Student: The target is Protein LST7 from Saccharomyces cerevisiae: MSSTVISLAHFCDKHGPRIISVTQSAEKGTLGEELLVPDYPTESYCESCLLQFPEESTRSMRCFIEDVPFITTQYSSIRYQLLNSIIKRAFSEETMIYDNMPFIFFDDLRGLNLVIGFKLYDENARGNERRYCFILTVDSRSHDDSMKMLSEHWNFIIGGFDKMIAYIKNIHKSEFLGKNKTVENNLETLNNNAFIGSYLRANKSKFGRNLVSLTDDKFLFVRIHKWNSFLLHTVMNENKLP

The starting antibody Fv, with its heavy chain (HC) and light chain (LC) each numbered sequentially, is: VH: QITLKESGPTLVKPTQTLTLTCTFSGFSLSTSGVAVSWIRQPPGKALEWLASIYWDDSKYNNPSLKSRLTVTKDTSKNQVVLTMTNMDPVDTATYYCARLEDYTYFDSWGQGTLVTVSS VL: DIQMTQSPSSLSTSVGDRVTITCRASQGISSALAWYQQKPGKAPKLLIYDASSLESGVASRFSGSGSGTDFTFTISSLQPEDVATYFCQQFYSYPRTFGQGTKLEIK

Computed backbone of the complex, before any changes:
């Protein structure tokens, strides 16, 4: 079982810190079926918390890189309590600047955690922003061993998270500008901007929005799964080679 | 290296059932979001998607062909089978199988097999 | 069903010319569009995915743009080996649908 995982989390207006997705590996040569979570109750998740794949019945995703299975789920039955503790610490950290600046924390229970936070504009959200972070968790018994692994892969991990965050921000900006521009332009040609704008705001104001909705990219979590699996695989292989 | 190959009869009489097998290598239907799909192309005409079968056995059939299509898979043999009932001369086409990855587009295609439907 | 309409249906032009092919979807498909090249007697070959992303191993003279309903495929400088039929295809929803194709020839 891999000691290293990648998580995406957010601060939900309704629920506080919540894991959106966790990517883990299983042993080479296995199918990793113990990590799959085919069904879980969605009644306890609001729209903004939910991991959403293009096919509605899909709750997890699995791929294989060099016979190593990588699984992304919203819920980890194996690491549930650990990950919840980690995100609570991450979102309570006063030094986290949701501007892609990495920070690190370590303790004996949570291991070493590298956190990069980011924000997205959302008029439906408290303060018009939603807060997210990517977290690399290294579950090692030694601070020095964990720091050595992290220092050897620092540029790769940070660069990897930065690329995904930049992708998310860029398509979110394009969706926001495109939707607002289209509505504004249509209303201006129809001579009733204020009415339509008020109507659209009323329709959106009651519900938190999923990342898929914020980006208009129904394949977003497929991309996140594939990218995080690639990052984990690379980190695992480089550690094993030396 | 990804390969797909179509096999089956090249001549079918009207009203008969066509069965085509796609044998593939270089990928697995155990990977999420992966499907094998059947697409046909009548001579000189546009491509028409027929059916897709996914890693989790989810199936999609072209509604214009209704219940004529059945698609099945055997993951251990790396095979997907298309069955198309009540063949008609208008169904004469080159039949392709193709890989679809990440719920998206067709990134790898077989060479195709021409199926002629005539008396 | 999402219908894909290509224009023109055929095109004849000279080596080195810029070629432009358009594809229109009957409803919004975001960027879920692919472009394929098909030479006579061969299977289609993927050139561009996600409307504008170039597939690995594909020449840089090929490009795509657009989102929503209107998409454009461009060959910046036509080469003799580019003689083929070109198709767009939406992958936003099922049924997957293709444009009727554009046959490209050299004068």
């Amino acid at each position: 079982m891999s000691s290293t995982v990648i998580s995406l989390a957010h601060f939900c207006d309704k629920h506080g810190p919540r894991i959106i997705s966790v990517t883990q590996s299983a042993e080479k040569g296995t199918l990793g079926e113990e990590l799959l979570v085919p069904d879980y109750p969605t009644e306890s998740y609001c729209e903004s918390c939910l991991l959403q794949f293009p096919e509605e019945s899909t709750r997890s995703m699995r791929c294989f890189i060099e016979d190593v299975p990588f699984i992304t789920t919203q819920y980890s039955s194996i690491r549930y309590q650990l990950l919840n503790s980690i995100i609570k610490r991450a979102f309570s950290e006063e030094t986290m600047i949701y501007d892609n600046m990495p920070f690190i924390f370590f303790d004996d229970l949570r291991g070493l955690n590298l956190v990069i936070g980011f924000k997205l504009y959302d008029e439906n959200a408290r303060g018009n922003e939603r807060r997210y972070c990517f977290i690399l968790t290294v579950d090692s018994r030694s601070h020095d061993d964990s720091m050595k692994m992290l220092s050897e892969h620092w540029n790769f991990i940070i660069g990897g998270f930065d690329k995904m965050i930049a992708y998310i921000k860029n398509i979110h900006k394009s969706e926001f500008l495109g939707k607002n521009k289209t509505v504004e332009n249509n209303l201006e040609t129809l001579n009733n901007n204020a009415f339509i704008g008020s109507y659209l705001r009323a329709n959106k104001s009651k519900f938190g929005r999923n990342l898929v909705s914020l980006t208009d990219d129904k394949f977003l979590f497929v991309r996140i799964h594939k990218w995080n699996s690639f990052l984990l695989h690379t980190v695992m292989n480089e550690n094993k080679l030396p | 290296q990804i390969t797909l190959k179509e096999s089956g009869p090249t001549l079918v009489k009207p009203t008969q059932t066509l069965t085509l097998t796609c044998t593939f290598s270089g990928f697995s239907l155990s990977t999420s979001g992966v499907a094998v799909s059947w697409i046909r192309q009548p001579p000189g005409k546009a491509l028409e998607w027929l059916a897709s079968i996914y890693w989790d056995d989810s199936k999609y059939n072209n509604p214009s062909l209704k219940s004529r299509l059945t698609v099945t898979k055997d993951t251990s043999k790396n095979q997907v089978v298309l069955t198309m009932t009540n063949m008609d001369p208008v169904d004469t086409a080159t039949y392709y199988c193709a890989r679809l990855e990440d719920y998206t587009y067709f990134d790898s295609w077989g060479q195709g097999t021409l199926v002629t439907v005539s008396s | 069903d999402i219908q894909m309409t290509q224009s023109p249906s055929s095109l004849s032009t000279s080596v080195g010319d810029r070629v432009t092919i358009t594809c229109r979807a009957s409803q919004g498909i975001s960027s879920a569009l692919a472009w394929y090249q098909q030479k006579p007697g061969k299977a289609p070959k993927l050139l561009i995915y996600d409307a504008s992303s170039l597939e690995s191993g594909v020449a840089s003279r090929f490009s795509g743009s657009g989102s929503g309903t209107d998409f454009t495929f461009t060959i910046s400088s036509l080469q003799p080996e580019d003689v083929a039929t070109y198709f767009c295809q939406q992958f936003y929803s099922y049924p997957r649908t293709f444009g009727q194709g554009t046959k490209l020839e050299i004068k």

Tutor: Every structure and every effect on binding here comes from computation, not experiment.

Student: Does LC A32Y/R96Y raise, lower or preserve binding?

Tutor: It preserves the same poor predicted binding. With or without these tyrosines in CDR-L1 and CDR-L3, the antibody has no reliable placement on the target. The starting sequence remains the working design.

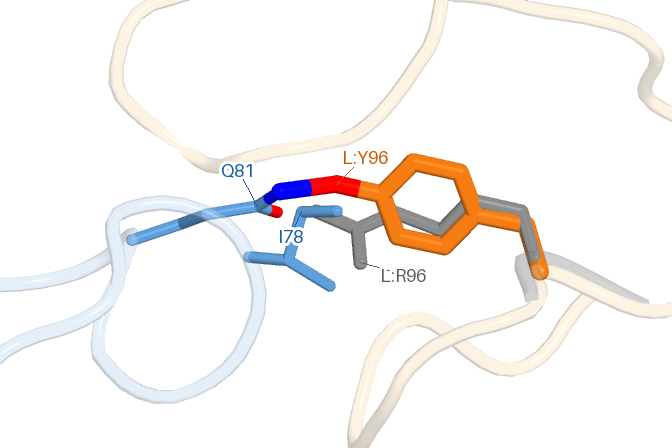
LC R96Y near target Ile78 and Gln81, with the earlier binder overlaid on the new pose, the old side chain gray, the new one orange and target residues blue. These views use one predicted model apiece and draw its polar contacts as dashes; the description keeps to bonds found in a majority of the models.

Student: Does HC Y103F with LC A32Y/D50E tend to improve or spoil binding?

Tutor: It is predicted to do neither. Removing a hydroxyl in CDR-H3, adding a ring in CDR-L1 and lengthening an acid in CDR-L2 leaves the docking unresolved, so nothing is kept.

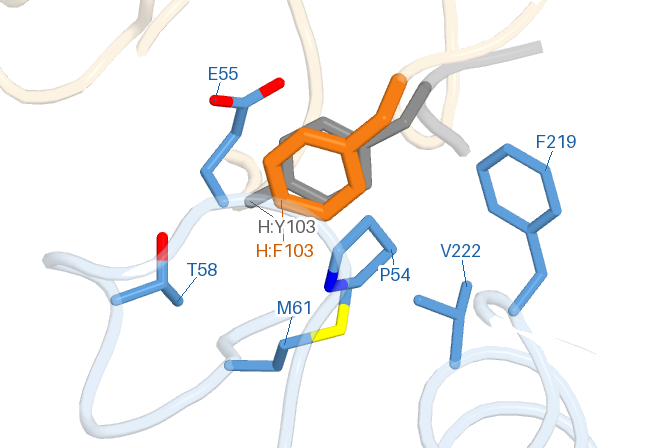
HC Y103F among target Pro54, Glu55, Phe219 and Val222.

Student: How does LC D50E alone fare against the working design?

Tutor: It fares better in the prediction. A defined pose appears, in which LC Glu50 forms a salt bridge with Arg223 on a target helix. Glutamate has aspartate's charge and one more methylene, so the extra reach probably matters. This mutant becomes the working design.

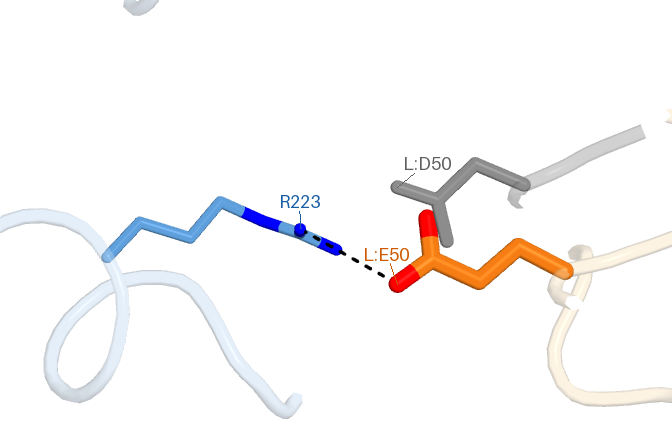
LC D50E beside target Arg223.

Student: Tell me whether HC S30L/T31M/Y54K raises, lowers or preserves binding.

Tutor: It lowers predicted binding. Beforehand, HC Ser30 in CDR-H1 hydrogen-bonds through its backbone to target Arg62 and rests against Phe64. HC Thr31 grazes those same strand residues, and HC Tyr54 in CDR-H2 brushes target Glu55. The mutant has no dependable pose. Larger side chains may crowd the strand, but no single swap can be blamed.

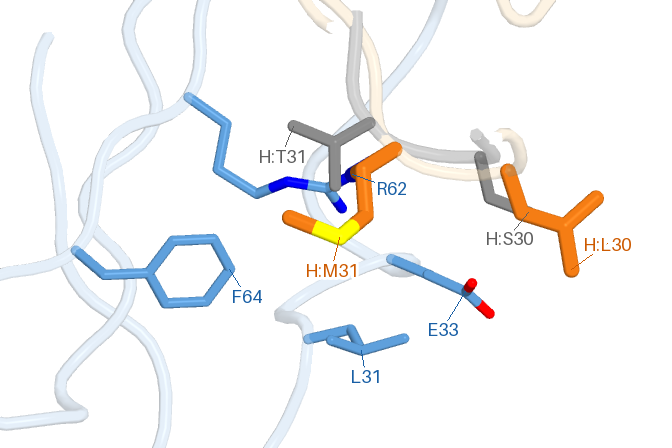
HC S30L/T31M near target Leu31, Glu33, Arg62 and Phe64, with the earlier binder overlaid on the new pose.

Student: Would HC A35S/T104I with LC A32Y improve or spoil binding?

Tutor: Seemingly neither, as modelled. In the working design, HC Thr104 in CDR-H3 lies against target Phe219, LC Ala32 just reaches that ring, and HC Ala35 makes no consistent contact. The mutant's placement is uncertain, so contacts cannot explain the tie. It is not kept.

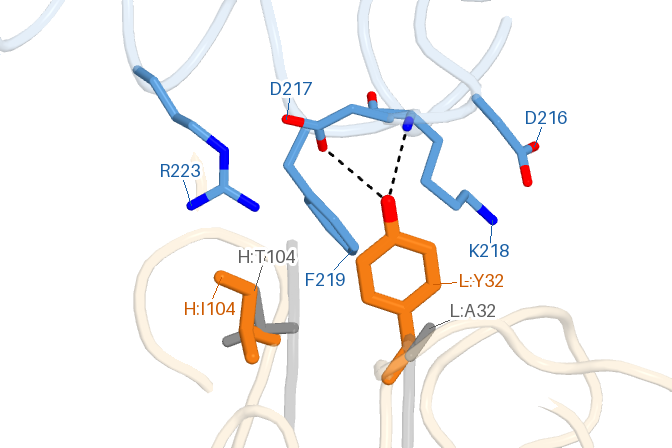
LC A32Y and HC T104I near target Lys218, Phe219 and Arg223.

Student: Briefly, how does HC T31K/S32E with LC S30K fare?

Tutor: It is predicted to fare worse. HC Ser32 normally nestles against target Met61 and Arg62 and hydrogen-bonds to the latter's backbone, while HC Thr31 and LC Ser30 touch the target only lightly. With the swaps, no clear pose remains. A close backbone pairing plausibly has little room for long, charged side chains, though the three effects are not separated.

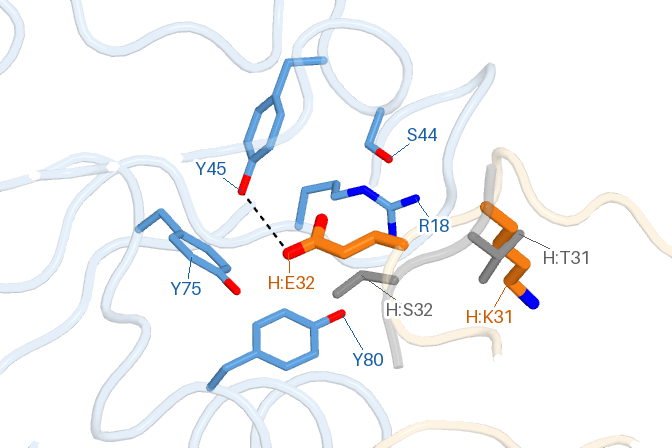
HC T31K/S32E near target Arg18, Tyr45, Tyr75 and Tyr80, with the earlier binder overlaid on the new pose.

Student: Does HC S52L/N61Y with LC A32Y raise, lower or preserve binding?

Tutor: It lowers computed binding, and the docking becomes unreliable. Neither HC Ser52 nor HC Asn61, both in CDR-H2, consistently touches the target, and LC Ala32 only skims target Phe219. The contacts offer no clear explanation.

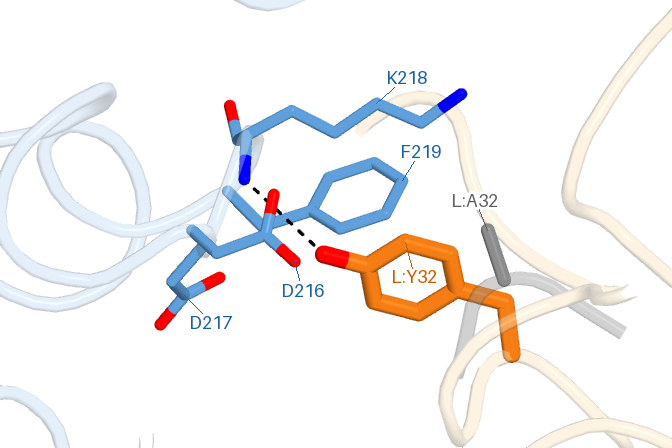
LC A32Y beside target Asp216, Asp217, Lys218 and Phe219.

Student: Does HC D56N/S58D with LC A32Y tend to improve or spoil binding?

Tutor: It tends to improve it in the prediction, and this becomes the working design. LC Tyr32 lies against target Lys218 and Phe219 and hydrogen-bonds to the Lys218 backbone, where alanine hardly reached the loop. In CDR-H2, HC Asn56 grazes target Thr58 as aspartate did. HC position 58 trades a hydrogen bond to target Ser57 for light contact with Glu55 and Glu56. HC Tyr60 also loses its bond to target Ser57, and LC Tyr92 its packing against target Lys218.

The new tyrosine looks useful, but it appeared in earlier mutants that brought no gain, so the credit belongs to the combination.

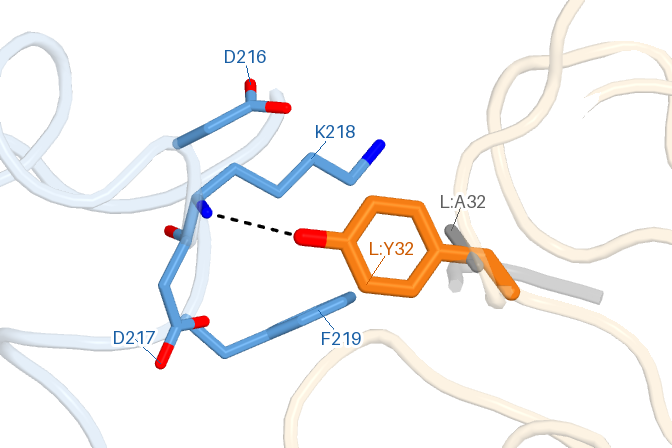
LC A32Y with the target stretch from Asp216 to Phe219.

Student: How does HC A35Y/N56D/D58S compare with that design?

Tutor: It fares far worse, by prediction. Two swaps undo the recent CDR-H2 changes, at positions lightly touching target Thr58, Glu55 and Glu56. The third puts a large ring at HC position 35, which has no regular target contact. No trustworthy pose survives; either the reversions or crowding within the antibody could be responsible.

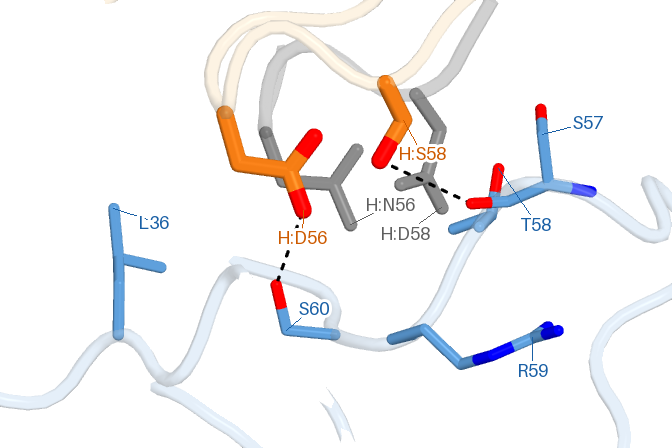
HC N56D/D58S near target Leu36, Ser57, Thr58 and Arg59, with the earlier binder overlaid on the new pose.

Student: Does HC S108Y with LC S30N raise, lower or preserve binding?

Tutor: It roughly preserves predicted binding. LC Asn30 hydrogen-bonds to the backbone of target Asp216, which serine only brushed, while HC position 108 in CDR-H3 stays out of steady contact. Elsewhere, HC Trp55 and Asn56 gain contacts with target Thr58 and Ser57, respectively. However, CDR-H1 loses packing against target Cys63 and Phe64, and HC Glu101 loses a salt bridge to target Lys226. Gains and losses may cancel, and the working design stays.

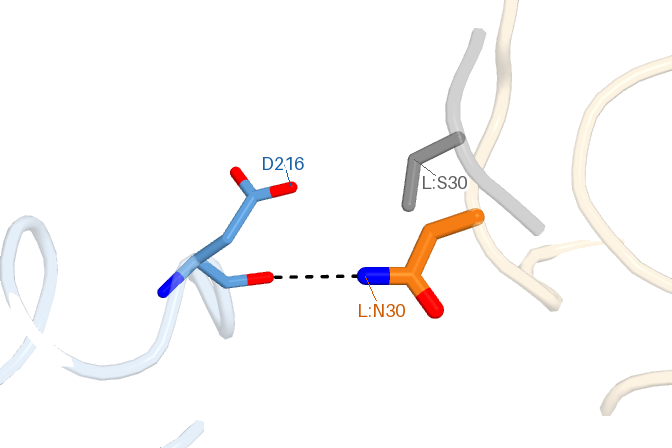
LC S30N beside target Asp216.

Student: Would HC N56D alone improve or spoil binding?

Tutor: It is predicted to spoil it badly, leaving no reliable pose. The faint contact between HC Asn56 and target Thr58 hardly explains that, but charge might. The swap makes three consecutive aspartates, HC 56 to 58, near target Glu55 and Glu56. An earlier working design did dock with HC Asp56 while HC position 58 was serine, so the penalty probably depends on its surroundings.

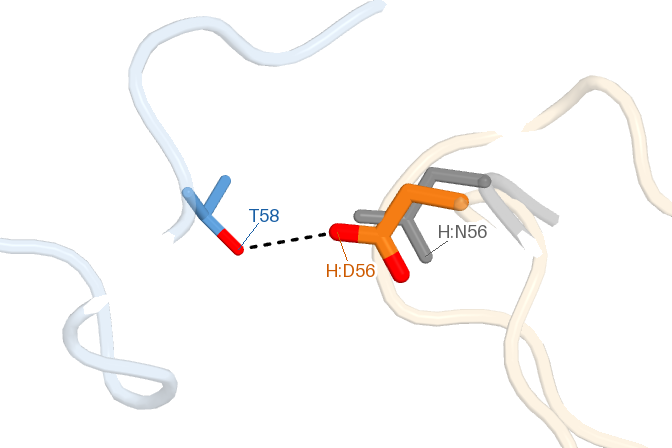
HC N56D beside target Thr58.

Student: How does HC A35R/N56S/D58S fare?

Tutor: Far worse, as computed. The light CDR-H2 contacts with target Glu55, Glu56 and Thr58 give way to uncertain docking. This mutant removes negative charge, so acid repulsion cannot be the reason. Arginine may fit poorly at HC position 35, as tyrosine might, but neither is tested alone.

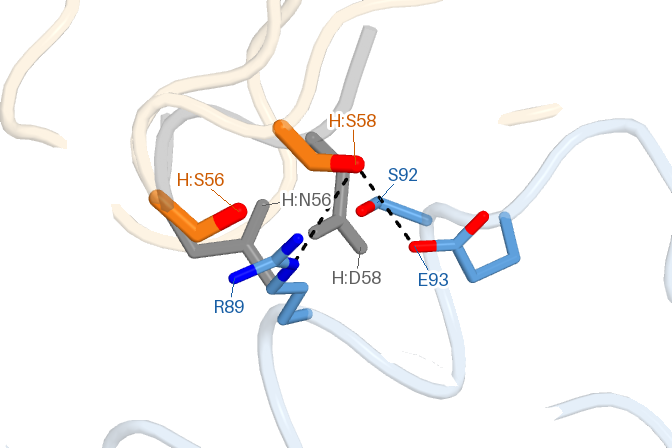
HC N56S/D58S near target Arg89, Ser92 and Glu93, with the earlier binder overlaid on the new pose.

Student: Does HC N56Y with LC S30N/E55Q raise, lower or preserve binding?

Tutor: It raises predicted binding, and all three swaps enter the working design. HC Tyr56 rests against target Thr58, which asparagine scarcely reached. LC Asn30 turns serine's glancing contact into hydrogen bonds with both the backbone and side chain of target Asp216. LC position 55, in CDR-L2, has no steady contact either way. Since LC S30N also appeared in a tie, the uncharged ring is a tempting explanation, but its share is not isolated.

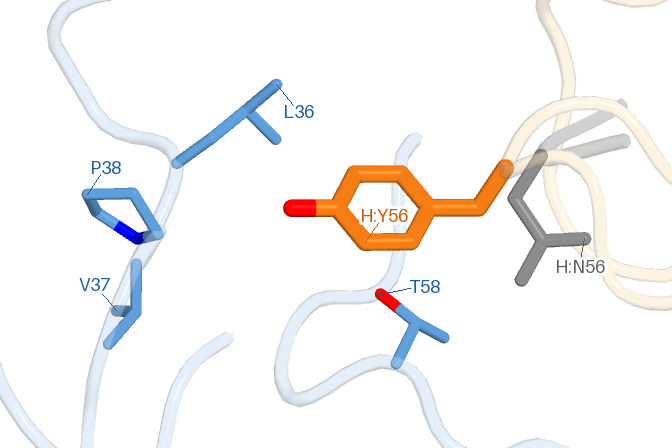
HC N56Y among target Leu36, Val37, Pro38 and Thr58.

Student: Does HC D58K/T104Q tend to improve or spoil binding?

Tutor: It spoils modelled binding severely, and no clear pose remains. In the working design, HC Asp58 sits near the like charge of target Glu56, but also hydrogen-bonds to the backbone and side chain of Ser57. Lysine may sacrifice those bonds, or glutamine may upset the fit of HC Thr104 against target Phe219. Neither swap is kept.

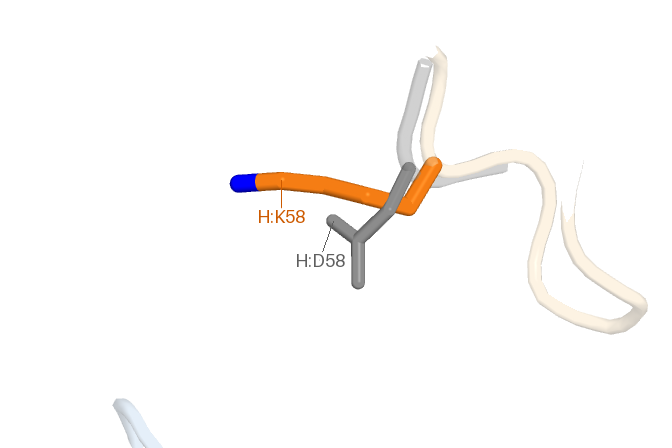
HC D58K, with the earlier binder overlaid on the new pose and no target residue near enough to draw.

Student: Which design is best overall?

Tutor: The one carrying HC D56Y/S58D and LC S30N/A32Y/D50E/E55Q. It is predicted to bind far better than the start, with moderate confidence in its interface. Its sequence is: VH: QITLKESGPTLVKPTQTLTLTCTFSGFSLSTSGVAVSWIRQPPGKALEWLASIYWYDDKYNNPSLKSRLTVTKDTSKNQVVLTMTNMDPVDTATYYCARLEDYTYFDSWGQGTLVTVSS VL: DIQMTQSPSSLSTSVGDRVTITCRASQGINSYLAWYQQKPGKAPKLLIYEASSLQSGVASRFSGSGSGTDFTFTISSLQPEDVATYFCQQFYSYPRTFGQGTKLEIK

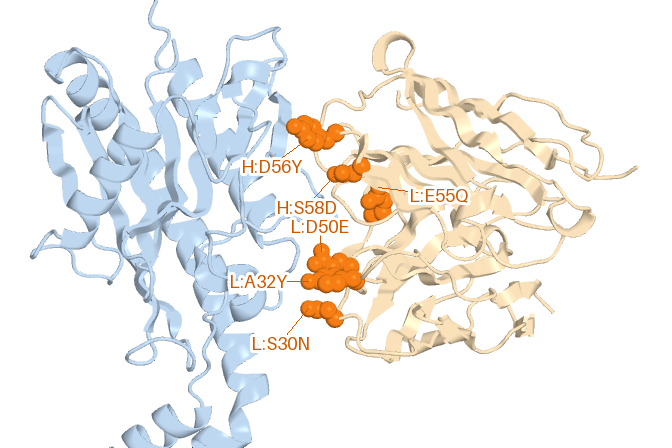
The whole final complex, with the target pale blue, the binder pale orange and side chains that differ from the start as orange spheres.

Student: What does this target want from a binder?

Tutor: The predictions favor acids facing its basic helix: LC Glu50 for target Arg223, the only gain traced to a single swap, and HC Asp102 for target Lys226. Around target Phe219 they favor the rings of LC Tyr32, LC Phe91 and HC Tyr103, plus compact HC Thr104, with the amide of LC Asn30 bonding to nearby target Asp216.

Along the target strand from Met61 to Phe64, they favor small residues at HC 30 to 32, with HC Trp55 against target Leu36 and Arg62. In the target's acidic loop, Glu55 pairs with LC Arg96 and meets LC Tyr94 and HC Tyr60, Ser57 bonds to HC Asp58, and Thr58 takes an uncharged ring at HC 56.

They most clearly disfavor aspartate at HC 56 alongside HC Asp58. More tentatively, since these swaps came in groups, they argue against long side chains at HC 30 to 32, bulk at HC 35, and lysine at HC 58 paired with glutamine at HC 104.